Reshaping a minibinder against a pentapeptide repeat protein

A histidine stands out on one strand of this binding site, offering a flat ring to lie against and nitrogens for hydrogen bonding. The target is a pentapeptide repeat-containing protein from Cyanophyceae, possibly a single domain of it, and the binder has 66 residues and two helices. Every structure and change in binding described here is computed, not measured.

Target: MTAEELLKRYAAGERDFSGVDLEGVDLSGADLSGANLSRANLLAADLSGANLSRVNFTYAKLSLAKFIGATLEDANVAETSVVGTSFENANLRGVSGSFGHAHGCFFHNTIGRSGEIFVGPDSIEG

Starting binder: QKKKIKLTKNTIEQEKKFKKLSKDLTKELVKELKKGSPKSMKKAKLILNDLKDMEEFFAKVNKNNQ

That histidine is the target's His101, which shares the site with His103, Ser81, Val83 and loop residues such as Glu23, Leu43, Ala44, Lys61, Leu64 and Lys66. Each design is made from the best design so far and compared with it.

1. The Q14A, K43M variant looks like a better binder than the starting design in the prediction. Neither Gln14 in the binder's first helix nor Lys43 in its second has a steady partner, whereas Ala14 rests against the target's Leu64 and Met43 against its His101. Elsewhere, binder Asn10 gains hydrogen bonds to the target backbone at Ala44 and Ala45, and binder Glu13 forms a salt bridge with target Lys66. Nonpolar side chains plausibly fit these surfaces better, though neither change is tested alone. Both are carried forward.

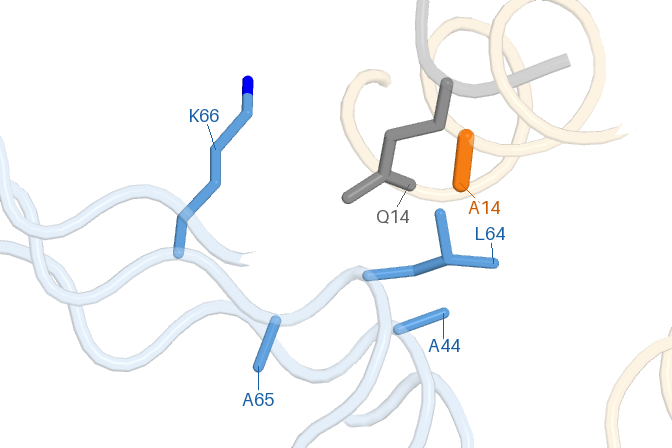
Q14A near the target's Ala44, Leu64 and Lys66, with the old side chain gray, the new one orange and target residues blue. Dashes in these pictures mark polar contacts in a single prediction; the description keeps to bonds found in a majority of the models.

2. With E13F, L21E and I47L, predicted affinity falls sharply, and the binder can no longer be placed reliably. Before the changes, its Glu13 pairs with target Lys66, its Leu21 lies against target Val83 and Gly84, and its Ile47 meets His101. Phenylalanine cannot keep the salt bridge, and glutamate brings a charge to a nonpolar patch. Either could be costly, and the variant is dropped.

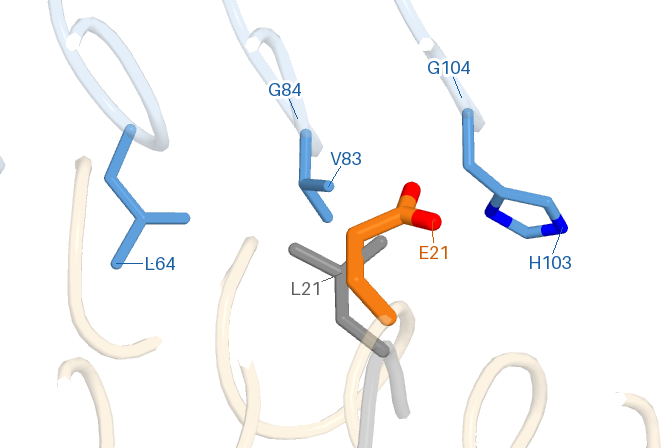
L21E beside the target's Val83, Gly84 and His103.

3. Predicted affinity following D24E is about unchanged. Asp24, in the binder's first helix, touches the target's His103, and the longer glutamate keeps that contact while adding a hydrogen bond. An extra bond need not pay, perhaps because both groups must give up water to form it. Asp24 stays.

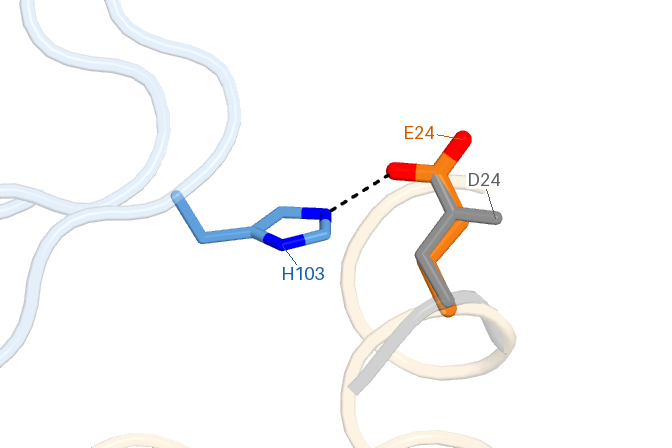
D24E beside the target's His103.

4. The D24S, L25K, E28A form is expected to grip the target far less tightly. These first-helix positions face the target's histidines: Asp24 touches His103, Leu25 covers Val83, His101 and His103, and Glu28 hydrogen-bonds to His101. The variant has no dependable placement, but shortening both acids and charging the leucine's position probably undoes this patch. Nothing is kept.

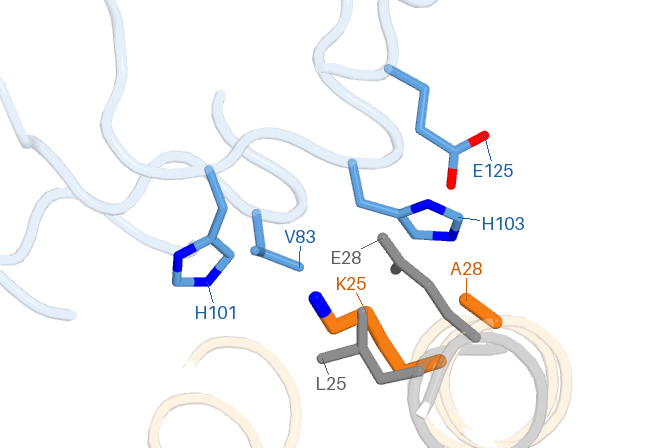
L25K and E28A near the target's Val83, His101 and His103.

5. For D24S, M54N and F57E together, the computed outcome is strongly negative for binding, with no trustworthy model of the complex. Besides altering the contact with target His103, the changes replace two large nonpolar residues in the binder's second helix. Met54 lies against target Leu64, and Phe57 spreads over target Glu23, Gly24, Leu43 and Ala44. Polar replacements likely cover these surfaces poorly, and Glu57 would approach another acid. The variant is set aside.

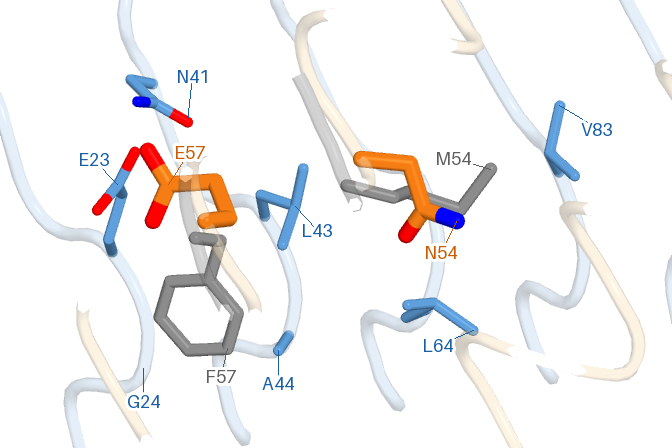
F57E and M54N laid onto the earlier design's pose, near the target's Glu23, Leu43, Ala44 and Leu64.

6. Comparing N10M, L46I and I47L with the best design so far, the predicted advantage goes to the existing design. The binder's Asn10 hydrogen-bonds to the target backbone at Ala44 and Ala45 and touches Lys66, while Met10 finds no lasting partner. Binder positions 46 and 47 still meet His101, but Ala14 leaves target Leu64, Met43 leaves His101, and Asp50 loses its bond to target Ser63. The missing amide is a plausible but unproven cause. All three changes are discarded.

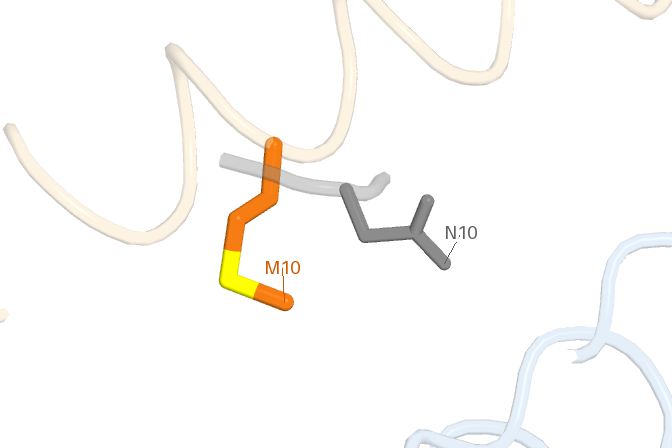
N10M, with the old binder laid onto the new pose and no target residue close enough to draw.

7. The L21F, E28K, F57N variant looks like a much worse binder in the model, which cannot place it with confidence. It enlarges the binder side chain against target Val83 and Gly84, reverses the charge of the acid bonded to His101, and removes the ring over target Leu43 and Ala44. Crowding, altered bonding and lost nonpolar cover are all possible explanations. None of the changes is retained.

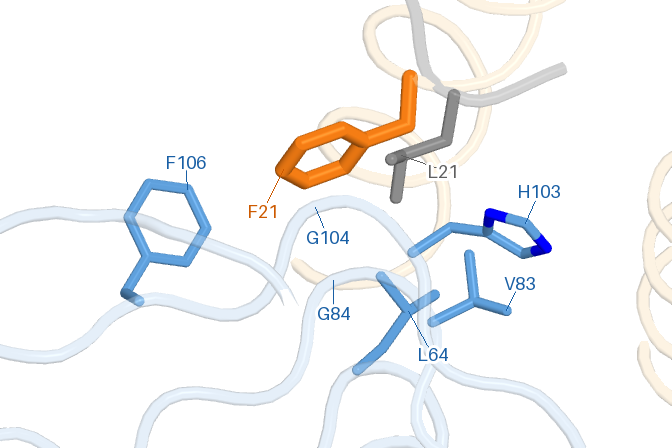
L21F near the target's Val83, Gly84 and Phe106.

8. With L46I, I47V and K60R, predicted affinity holds about steady. These conservative second-helix changes keep their partners: Ile46 and Val47 touch the target's His101, and Arg60 preserves the salt bridge to its Glu23. Binder Asp24 gains a hydrogen bond to His103, while Met43 slips off His101 and Asp50 loses target Ser63 and Val83. Similar side chains appear tolerated here, but the best design so far stays.

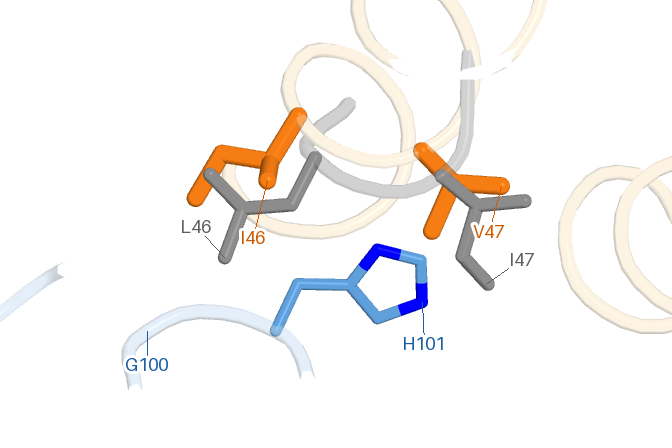
L46I and I47V beside the target's Gly100 and His101.

9. Predicted affinity following K3P, I47V and D50E turns out lower. The binder's Asp50 hydrogen-bonds to target Ser63, Ser81 and His101; Glu50 keeps the serines but loses the histidine bond, though it still touches the ring. In the binder's opening loop, Pro3 gives up a faint contact with target Asp21. Val47 stays against His101, while binder Leu46 leaves it and Leu21 leaves target Gly84. A looser fit around His101 may be responsible, and the changes are dropped.

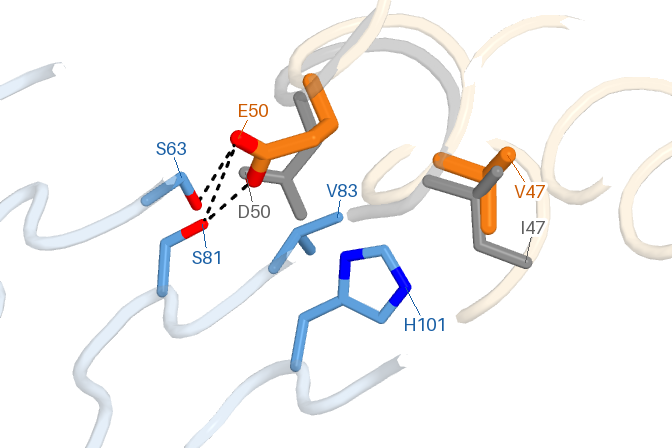
D50E and I47V near the target's Ser63, Ser81, Val83 and His101.

10. The K3R, L46I, D50E form is predicted to grip the target more tightly. This time the binder's Glu50 hydrogen-bonds to and rests against both Ser81 and His101 of the target, giving up Ser63 and Val83. Ile46 only grazes Ser81 and His101, and Arg3 has no steady partner. Since D50E also appears in design 9, its value may depend on its neighbours letting it bond to the histidine. No single change can take the credit, and all three are carried forward.

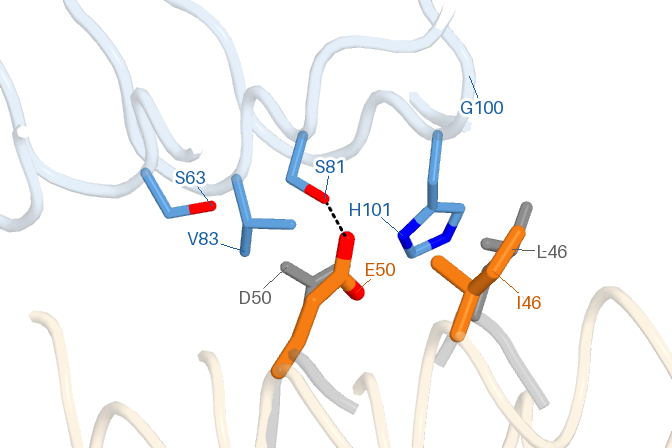
D50E and L46I near the target's Ser81, Val83 and His101.

11. For I47V, E50K and F57Y, the computed outcome is strongly negative, and the binder's placement is uncertain. Lysine at binder position 50 cannot accept hydrogen bonds as glutamate can from target Ser81 and His101. Tyrosine adds a hydroxyl to the ring over target Leu43 and Ala44, and valine trims the side chain against His101. Because design 8 tolerates I47V, suspicion falls more on the other two. The variant is dropped.

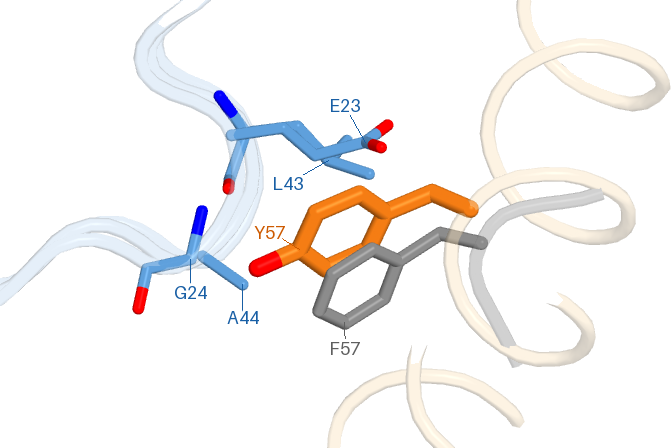
F57Y laid onto the earlier design's pose, near the target's Glu23, Gly24, Leu43 and Ala44.

12. Comparing E13Y, E28W and E50K with the best design so far, the prediction favors the existing design by a wide margin. Each change removes a binder acid: Glu13 pairs with target Lys66, Glu28 bonds to His101, and Glu50 bonds to Ser81 and His101. No reliable complex emerges, which fits a need for these carboxylates without showing which matters most. All three glutamates stay.

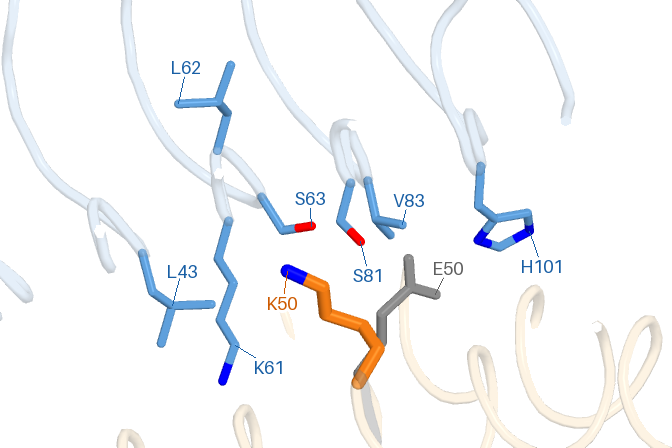
E50K laid onto the earlier design's pose, near the target's Ser63, Ser81 and His101.

13. The E13K, K17G, L25N variant looks like a far worse binder, with no convincing modelled position on the target. Binder Lys13 would face the like charge of target Lys66. Gly17 removes a side chain that touches target Leu64 and bonds to the backbone of Gly84, and glycine also tends to weaken helices. Asn25 makes the contact with target Val83 and His103 polar. Any of these could contribute, and none is kept.

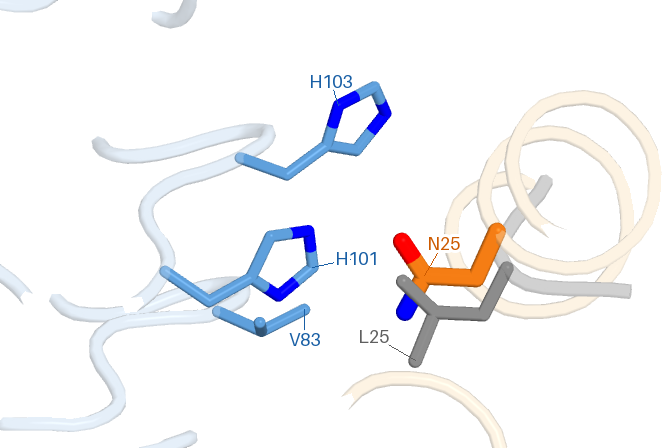
L25N beside the target's Val83, His101 and His103.

14. With K17Y and L21D, predicted affinity falls steeply, and the bound arrangement is unresolved. Tyrosine puts a rigid ring where the binder's flexible Lys17 reaches target Leu64 and Gly84. Aspartate, like glutamate in design 2, puts a charge where binder Leu21 covers target Val83. The repetition suggests that this spot disfavors acids, although neither change is isolated. Lys17 and Leu21 remain.

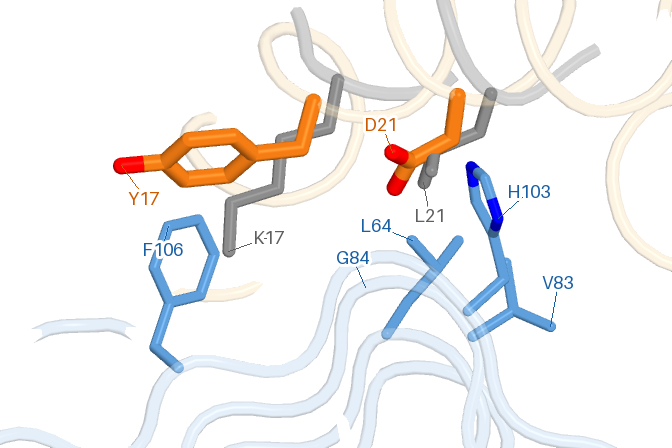
L21D and K17Y near the target's Leu64, Val83 and Gly84.

15. Predicted affinity following N64D turns out higher. Neither asparagine nor aspartate at this position, near the end of the binder's second helix, has a steady target contact. The binder's distant Arg3 now touches target Thr2, but the contacts do not really explain the gain. N64D is carried forward.

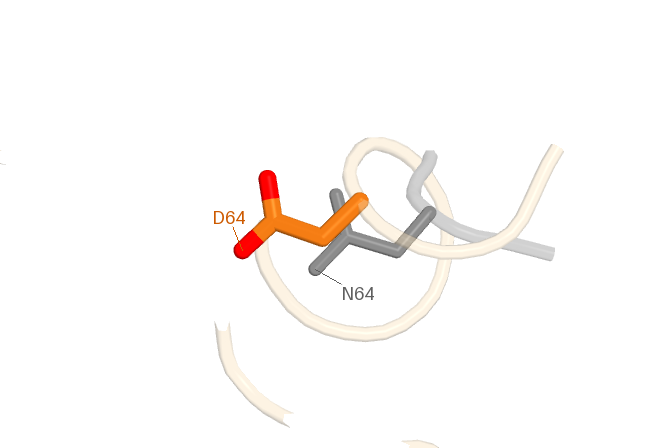
N64D, with no target residue close enough to draw.

16. The K2R, L29R, K45R form is expected to grip the target more tightly. These positions, in the binder's opening loop, first helix and second helix respectively, make no lasting target contact before or after. Binder Leu21 even loses target Gly84, and Asp24 loses a hydrogen bond to His103. Arginine may suit the binder's surface or alter its electrostatics, but the contacts offer no explanation. All three changes are kept.

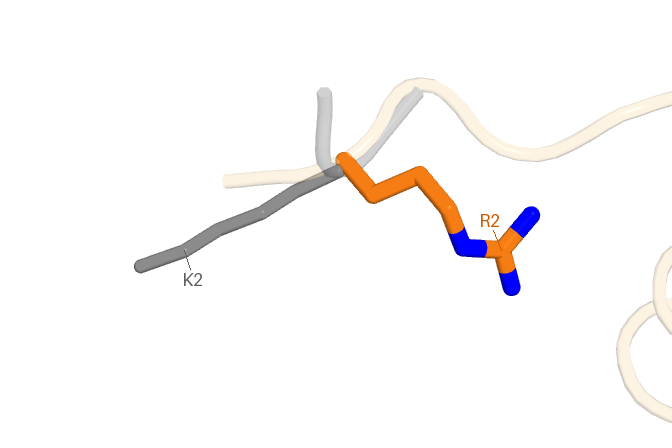
K2R, with no target residue close enough to draw.

17. For I5A, E13I and K31I, the computed outcome is strongly negative for binding. In the binder's opening loop, Ile5 lies against target Glu23, a contact Ala5 does not keep. Ile13 loses the salt bridge to target Lys66, and binder position 31 has no steady partner either way. Binder Arg3 also lets go of the target's Met1 backbone, Thr2 and Asp21. Releasing the loop and the salt bridge together probably explains the decline, and the changes are dropped.

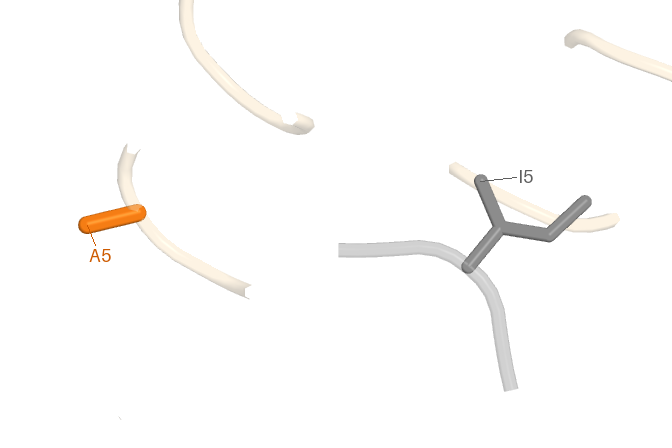
I5A, with the old binder laid onto the new pose and no target residue close enough to draw.

The best design overall is design 16, which carries K2R, K3R, Q14A, L29R, K43M, K45R, L46I, D50E and N64D. It is predicted to bind far better than the starting design, with a confidently modelled interface.

Final binder: QRRKIKLTKNTIEAEKKFKKLSKDLTKERVKELKKGSPKSMKMARIILNELKDMEEFFAKVNKDNQ

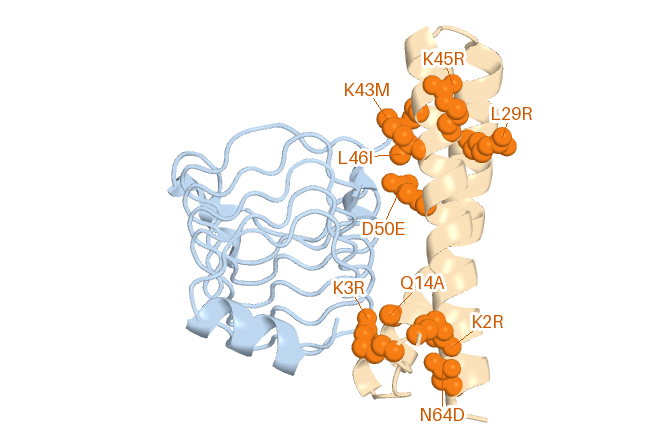
The whole final complex, with the target pale blue, the binder pale orange and side chains that differ from the start as orange spheres.

The predictions favor a nonpolar middle framed by polar partners, though most evidence comes from combined changes. On the binder, that means leucines at 21 and 25 over target Val83, Ala14, Lys17 and Met54 against target Leu64, and Phe57 over target Leu43 and Ala44. Target His101 is best served by binder acids at 28 and 50, with nonpolar side chains at 43 and 47. Around the edge, the favored design pairs binder Glu13 with target Lys66, Asp53 with target Lys61, Lys60 with target Glu23, and Arg3 with target Asp21. It also keeps the binder's Asn10 amide on the target backbone and Ile5 against Glu23. The predictions argue against polar or charged replacements at binder positions 21, 25, 54 and 57, and against removing or reversing the acids at 13, 28 and 50.